Substitutions in a minibinder against photosystem II protein PsbQ

The target is PsbQ, an extrinsic protein of photosystem II, here from cyanobacteria of the family Pseudanabaenaceae. The sequence used may represent just one domain. The binding site is mostly helical and combines a largely hydrophobic stretch at the N-terminus with a C-terminal region that runs from aromatic and aliphatic side chains to polar and charged ones.

Target sequence: MKLNLTLLNLIVIGAISFPCWMHNKTFAAPINLVVKSDEKIIDKVSRASECNEFITITNKAAGASNTTELSVILRYINDLKQDLMTLKVEDIQLKSLQERYLKFSEELGDKLTRAKRDQDQGDYAAFQAASANLISTGNKGIDLEQELQQYCRKLKPQ

Starting binder: MTKDEIEKEFEDDIQSLKDQYLAKQDAVGKKYQKLIDEGNDENETKDKEQAEKRQVWDNFLDGIKKALKKFVKNINAL

This is the structural model for those sequences.
């Protein structure tokens, strides 16, 4: 089975590459402060910077779409985990998303490895069940991406 | 069909689903970027884009489930 992870790759690619909704745009524009220093506006600028770092990390993981090799896909998942672990966010919603994203990325790697093992062993009933679990995890990833994108979009100044 | 032929058909089905998924996601992105470029409200337009991209994802997953069901049925019939 040399081509070997096309199904599993597609689920991972879909779950990771969904941030491409932003079309590589970031929040990294200079922001003019209001003459009267407004804590709410300063908080939005700080949160926009954290959002930019977060989304840069998730966009980097979208590189998994360029391969079908399991070892390379697992490396992208591990890099996502490491980048998220080092990401410093103070915003309460981004911190919640960070924790849920870390759990998601670990779950994705584990379920991908399990589904590959079941496929290689020719246990197709187990492979079908493992693939359904991987699909369920992929849906969690899409929900997280939608929440991240929606939250961060609301922080951009008009 | 041989085991190799069933596996090849599965891989071909999945590759077709991948190609369709990526093309549809790209087309949706371009459609809504054009609307933003034309001056429509960015937040409202991005919300619509997210909803349409979610539908593309849901259709993709349905296709995967059908391809997997066919694969398992065929392999079990050997």
């Amino acid at each position: 089975m040399k081509l070997n992870l096309t199904l599993l790759n597609l689920i991972v690619i879909g779950a990771i590459s969904f941030p491409c909704w932003m079309h590589n745009k970031t929040f990294a524009a200079p922001i003019n402060l209001v003459v009267k220093s407004d804590e709410k506006i300063i908080d939005k600028v700080s949160r926009a910077s954290e959002c930019n770092e977060f989304i840069t990390i998730t966009n980097k993981a979208a590189g998994a779409s360029n391969t079908t090799e399991l070892s390379v896909i697992l490396r992208y998942i591990n890099d996502l985990k490491q980048d998220l672990m080092t990401l410093k966010v103070e915003d309460i919603q981004l911190k919640s998303l960070q924790e849920r994203y870390l759990k998601f990325s670990e779950e994705l790697g584990d379920k991908l490895t399990r589904a590959k093992r079941d496929q290689d062993q020719g246990d197709y009933a187990a492979f079908q069940a493992a693939s359904a679990n991987l699909i369920s995890t992929g849906n969690k990833g899409i929900d997280l991406e939608q929440e991240l994108q929606q939250y961060c979009r609301k922080l951009k100044p008009q | 069909m041989t085991k190799d032929e069933i596996e090849k058909e599965f891989e071909d089905d999945i590759q077709s689903l991948k190609d369709q998924y990526l093309a549809k996601q790209d087309a949706v992105g371009k459609k809504y970027q054009k609307l933003i470029d034309e001056g429509n409200d960015e937040n409202e337009t991005k919300d619509k884009e997210q909803a349409e991209k979610r539908q593309v994802w849901d259709n993709f997953l349905d296709g995967i489930k059908k391809a997997l069901k066919k694969f398992v049925k065929n392999i079990n019939a050997l």

The binder has 78 residues and meets the target with two helices. Helix 1 lies mainly against the target's N-terminal stretch, while helix 2 touches that stretch and also spans the surface from target Tyr124 to Lys156. All structures and outcomes here are computed, with no laboratory measurement behind them. Each step makes one substitution in the reference, meaning the best design so far, and is compared with it.

Step 1 is Asn43Asp in helix 2, and predicted affinity stays about the same. The asparagine only grazes target Arg153 and Gln158, whereas the aspartate forms a salt bridge and a backbone hydrogen bond with Arg153. Elsewhere, binder Glu7 loses contact with target Met1. The charges are complementary, but the cost of taking water away from them may cancel the benefit. The starting design remains the reference.

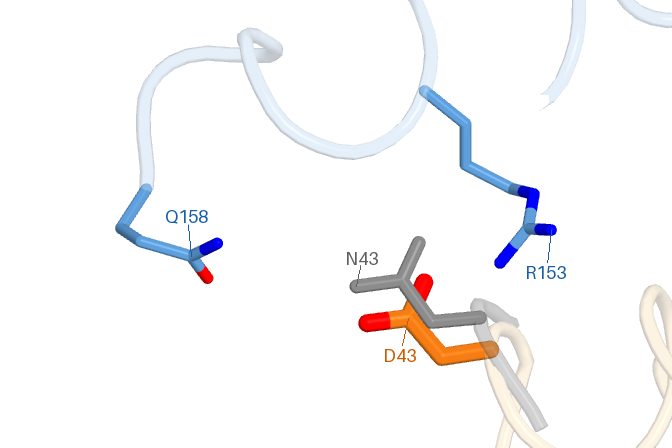
Asn43Asp with target Arg153 and Gln158, showing the old side chain in gray, the new one in orange and target residues in blue. In every panel, a dashed line is a polar contact in that particular model; the discussion ignores those that don't recur across predictions.

In step 2, Ile14Trp in helix 1 leaves the predicted stability of the complex essentially unchanged. Isoleucine rests against target Thr6 and Leu7, and the larger indole reaches target Leu10 and Ile13 instead. Binder Glu7 also parts from target Met1, and binder Leu68 from target Gln128. This looks like an even trade between neighboring patches of the same helix, and Ile14 stays.

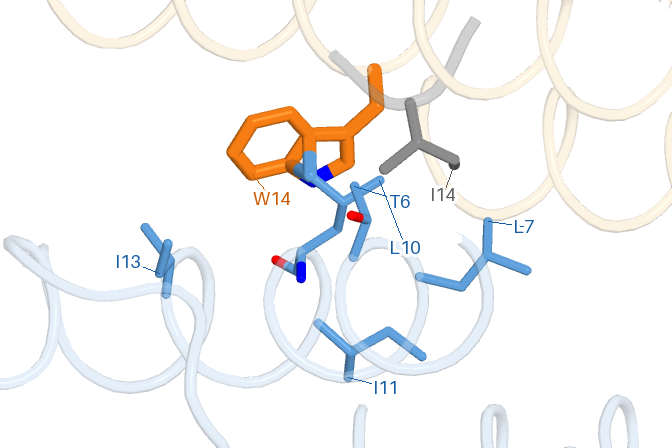
Ile14Trp with target Thr6, Leu7, Leu10, Ile11 and Ile13.

Step 3, Lys46Tyr in helix 2, makes no appreciable difference to predicted affinity. The lysine hydrogen bonds to the backbone of target Trp21 and lies against target Arg153. Tyrosine keeps only the Arg153 contact. Binder Gln33 now meets target His23, while binder Glu7 leaves target Met1. The gains and losses may offset each other, and the substitution is not kept.

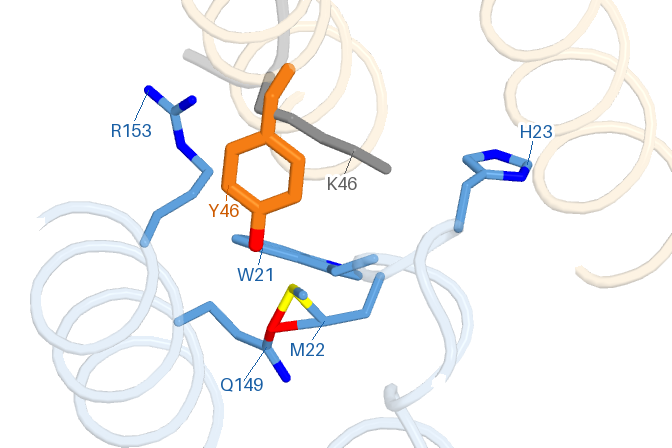
Lys46Tyr with target Trp21, Met22, His23, Gln149 and Arg153.

With Trp57Phe in helix 2, step 4, predicted affinity holds about level. Tryptophan fits against target Gly14, Gly138 and Ile142 and hydrogen bonds to target Asn139. Glycines leave room on a helix surface for a broad ring. Phenylalanine cannot donate that hydrogen bond, but it contacts Asn139 and Ile142 as the binder shifts on the target. A smaller aromatic ring seems adequate, although the shift complicates the comparison. The reference keeps Trp57.

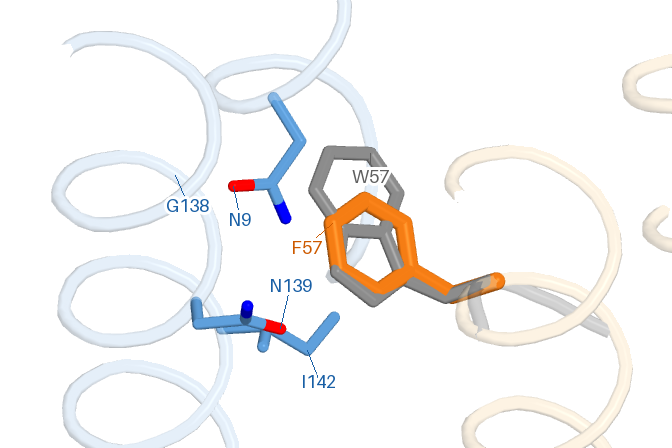
Trp57Phe, with the old binder superimposed on the new pose, beside target Asn9, Gly138, Asn139 and Ile142.

Step 5 introduces Asn74Asp near the end of helix 2 and is predicted to be neutral. Neither side chain has a lasting contact with the target, so the added charge has no evident partner there. Binder Glu11 picks up target Asn4, and binder Glu7 loses target Met1. The reference is unchanged.

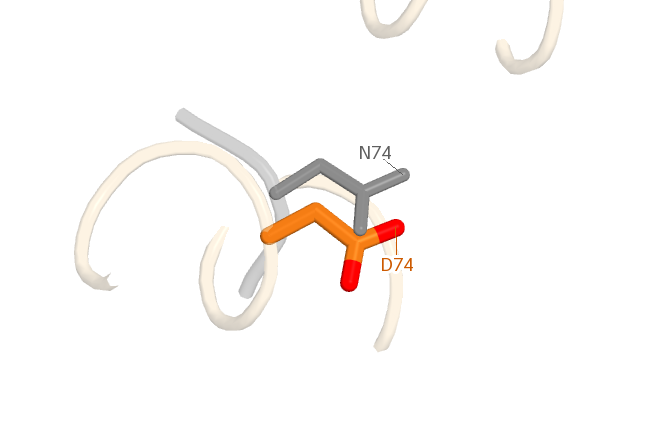
Asn74Asp, with no target residue near enough to be shown.

Lys46Glu, step 6, is predicted neither to stabilize nor to destabilize the complex. Glutamate gives up the lysine's hydrogen bond to the target Trp21 backbone, stays against target Arg153 and adds a salt bridge to it. Binder Trp57 also gains contact with target Ala15. Positive, aromatic and negative side chains all fare alike at this helix 2 position, which suggests that its charge matters little. Lys46 stays.

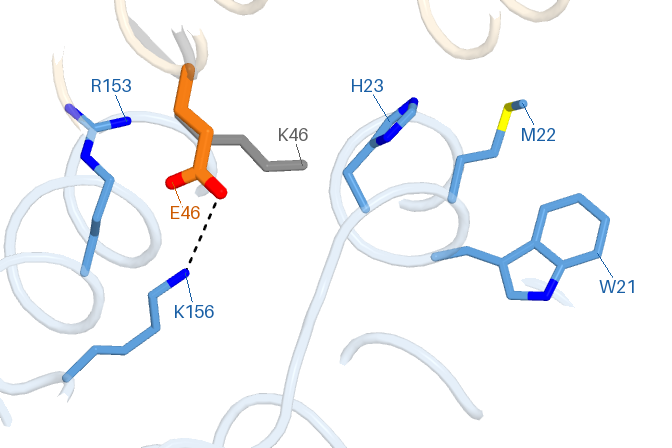
Lys46Glu with target Trp21, Met22, His23, Arg153 and Lys156.

In step 7, Gly29Ala in helix 1 leaves predicted affinity about where it was. Glycine makes no consistent target contact, and the new methyl group only brushes target Cys20. Binder Glu7 again loses target Met1. Alanine generally favors a helix more than glycine does, but no advantage shows here and it is not carried forward.

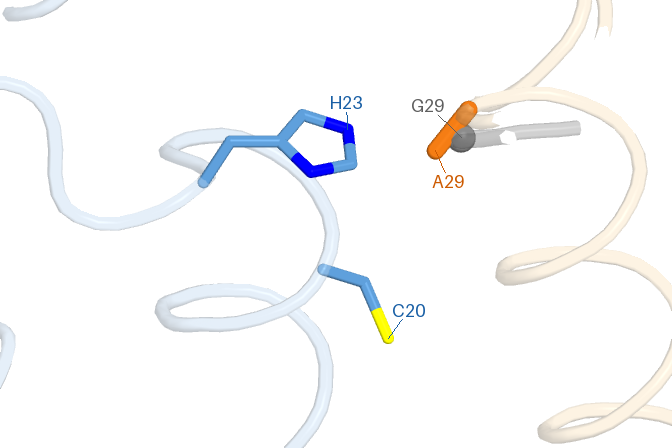
Gly29Ala with target Cys20 and His23.

Step 8 is Lys30His, also in helix 1, and the complex is predicted to be about as stable as before. Neither residue engages the target, and the other contacts are unaffected. That fits a position outside the interface, and the reference retains lysine.

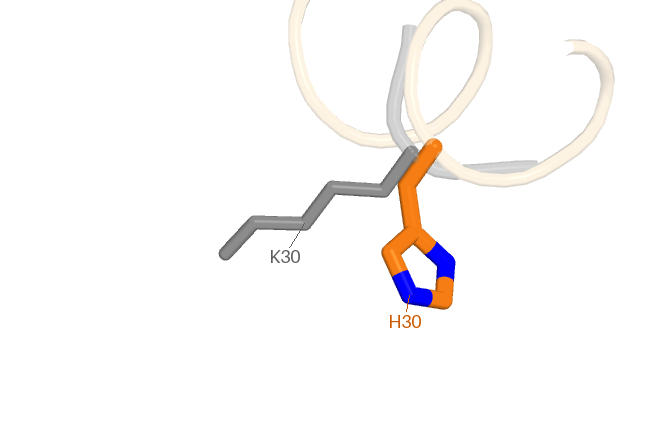
Lys30His, with no target residue within drawing range.

For Lys53Arg in helix 2, step 9, the prediction is little change in affinity. Lysine lies against target Phe18, and arginine extends that contact to target Pro19 and Trp21. Binder Trp57 also reaches target Ala15. A flat guanidinium group often pairs well with rings, so the contacts do not explain the lack of a gain. Lys53 remains.

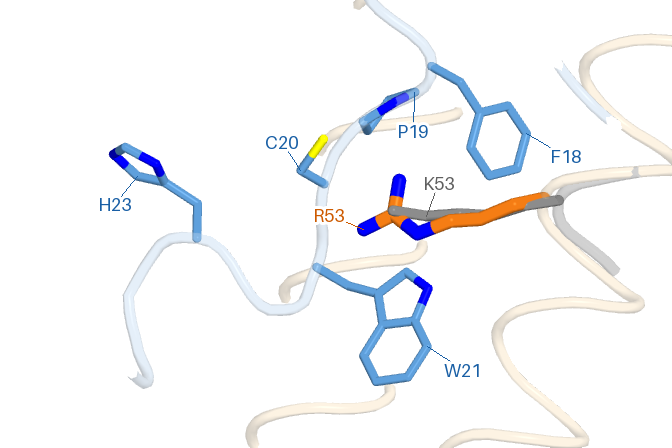
Lys53Arg with target Phe18, Pro19, Cys20, Trp21 and His23.

Step 10, Gly29Val, has no clear effect on predicted affinity. Like glycine, valine finds no persistent partner on the target, and binder Arg54 loses its hydrogen bond to target Gln146. Together with the alanine result, this suggests that a small hydrophobic group at this point in helix 1 reaches too little of the target to matter. Gly29 stays.

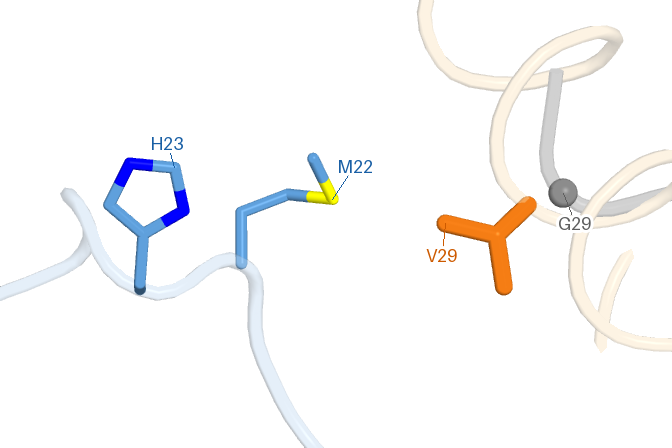
Gly29Val with target Met22 and His23.

Lys65Leu in helix 2 is step 11, and predicted affinity is about equal to that of the reference. Both side chains rest on target Ile135, so the hydrocarbon portion of lysine may already supply what leucine offers. Binder Glu7 loses target Met1, and binder Trp57 loses target Gly138. The starting design is still the reference.

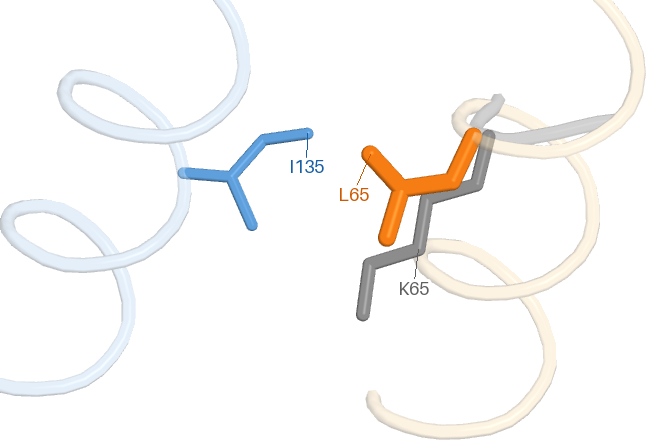
Lys65Leu with target Ile135.

Step 12, Phe60Thr in helix 2, is predicted to stabilize the complex. Phenylalanine sits against target Leu10, which the smaller, more polar threonine scarcely reaches. The gains appear on helix 1, where binder Lys18 now hydrogen bonds to target Asn9 and contacts target Ile13, and binder Gln25 meets target Pro19. On helix 2, binder Trp57, Lys65 and Leu68 lose their contacts with target Gly138, Ile135 and Gln128, respectively. One reading is that removing the bulky ring lets helix 1 settle more favorably against the target's N-terminal stretch. The Phe60Thr design becomes the reference.

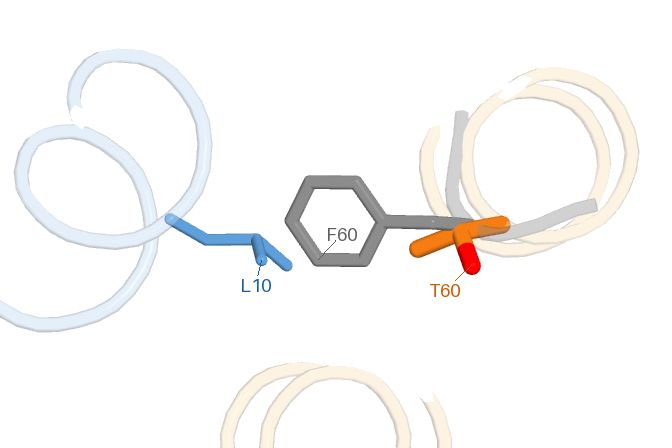
Phe60Thr with target Leu10.

In step 13, Gln50Lys is added in helix 2, and predicted affinity falls. In the reference, glutamine contacts target Trp21 and Gln150, hydrogen bonds to Gln150 and shares a backbone hydrogen bond with target Gln146. Lysine preserves the hydrogen bonds but leans on Gln146 in place of Trp21 and Gln150, and binder Arg54 loses its own hydrogen bond to Gln146. The longer, charged side chain may disturb this polar network, perhaps helped by repulsion from binder Arg54 or target Arg153. Gln50 is retained.

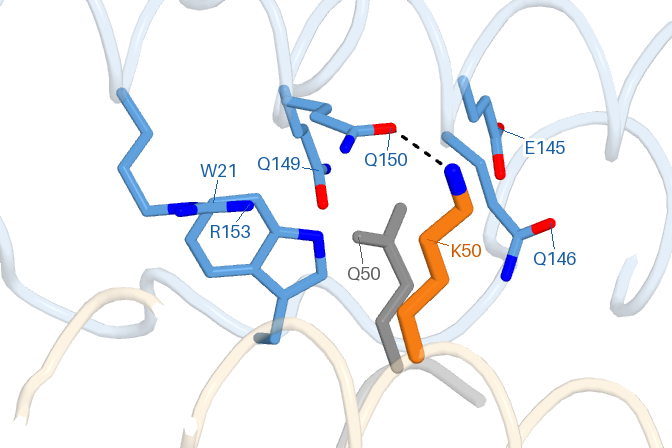
Gln50Lys with target Trp21, Glu145, Gln146, Gln149, Gln150 and Arg153.

Step 14, Trp57Leu, is predicted to destabilize the complex. In the current reference, tryptophan contacts target Leu10, Gly14 and Ile142 and hydrogen bonds to target Asn139. Leucine keeps Gly14 and Ile142 and adds target Phe18, but loses Leu10 and the hydrogen bond. Binder Thr60 and Lys65 gain contact with target Leu10 and Ile135, respectively, while binder Lys18 leaves target Ile13 and binder Gln50 loses its backbone hydrogen bond with target Gln146. Phenylalanine also lacks the Asn139 bond yet is tolerated in step 4, so the missing aromatic surface is the likelier cause, with the caveat that the two steps use different references. Trp57 stays.

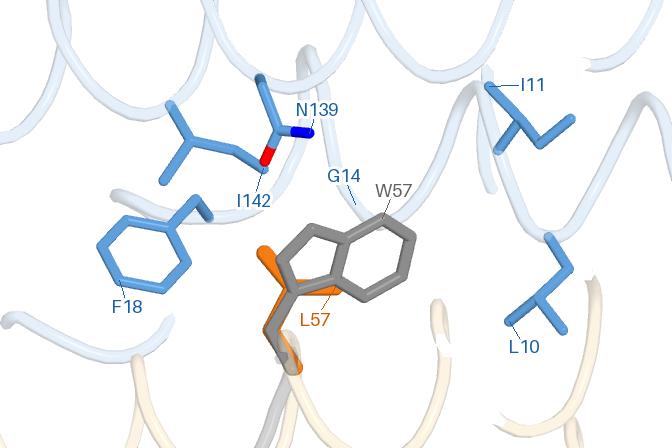
Trp57Leu with target Leu10, Ile11, Gly14, Phe18, Asn139 and Ile142.

With Glu7Asp in helix 1, step 15, predicted affinity hardly moves. Both acids touch target Leu3, but the shorter aspartate no longer hydrogen bonds to target Tyr124. Binder Lys3 forms a hydrogen bond to that tyrosine instead, which may compensate. The reference keeps Glu7.

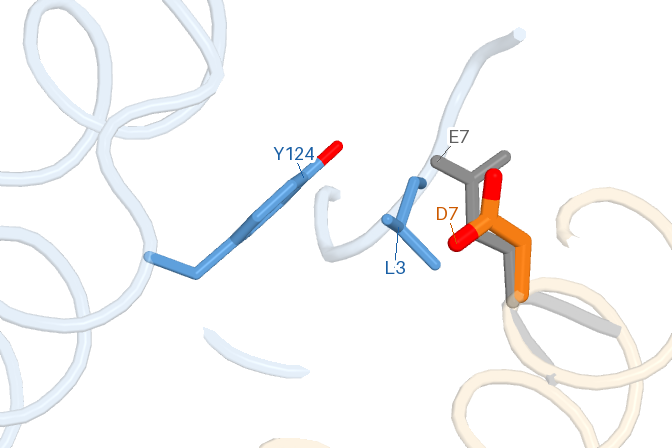
Glu7Asp with target Leu3 and Tyr124.

Step 16 is Phe71Leu in helix 2, and predicted affinity rises. Phenylalanine contacts target Leu3, Tyr124 and Phe127, whereas leucine touches only Tyr124. Other binder residues make new contacts: Glu7 lies against target Tyr124, Glu11 against target Asn4 and Leu68 against target Leu7. A more compact hydrophobic side chain may let the surrounding residues fit more closely. This substitution is carried forward.

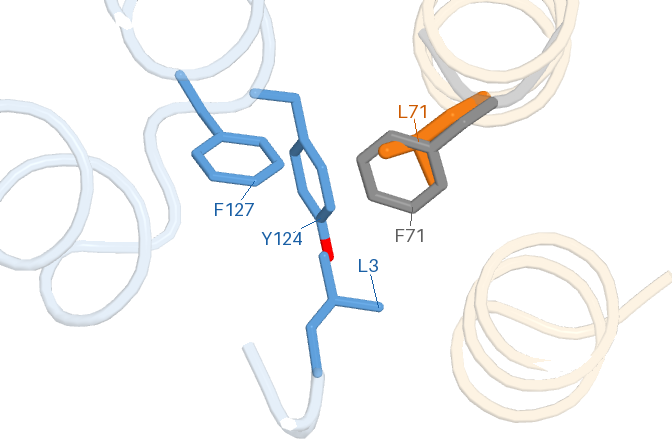
Phe71Leu with target Leu3, Tyr124 and Phe127.

The best design overall is Phe60Thr/Phe71Leu. Its predicted affinity is far above that of the starting binder, and its interface is modelled with confidence.

Final binder: MTKDEIEKEFEDDIQSLKDQYLAKQDAVGKKYQKLIDEGNDENETKDKEQAEKRQVWDNTLDGIKKALKKLVKNINAL

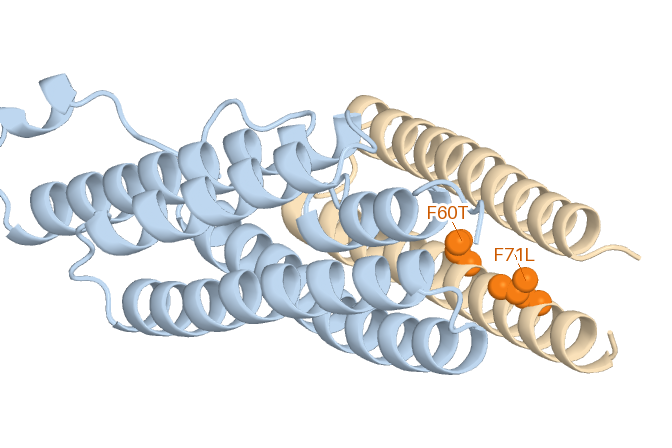
The whole final complex, with the target in pale blue, the binder in pale orange and the Phe60Thr/Phe71Leu side chains as orange spheres.

For this target, the predictions favor a binder with a long hydrophobic face bordered by polar contacts. In the final model, binder Phe10, Ile14, Tyr21 and Ile64 cover target Leu3, Leu7 and Leu10, while binder Leu61, Leu68, Leu71, Val72 and Ile75 line the surface around target Ile135, Phe127 and Tyr124. Binder Glu7, Glu11 and Lys18 add hydrogen bonds along the target's N-terminal stretch. Toward the polar end, binder Glu42, Asp47 and Arg54 form salt bridges with target Lys156, Arg153 and Asp143, respectively. Most of these positions are never varied, so their importance is inferred from the model alone.

Among the positions that are varied, the predictions favor an aromatic ring at binder position 57, glutamine at 50 within the target's glutamine cluster, and side chains smaller than phenylalanine at 60 and 71, specifically threonine and leucine. They argue against leucine at 57 and lysine at 50. They also give little reason to add salt bridges to target Arg153, to enlarge binder residues 14 or 53, or to alter peripheral binder positions 29, 30 and 74. Extra contacts at one residue do not reliably raise predicted affinity here, so judge each side chain by how well the rest of the interface fits around it.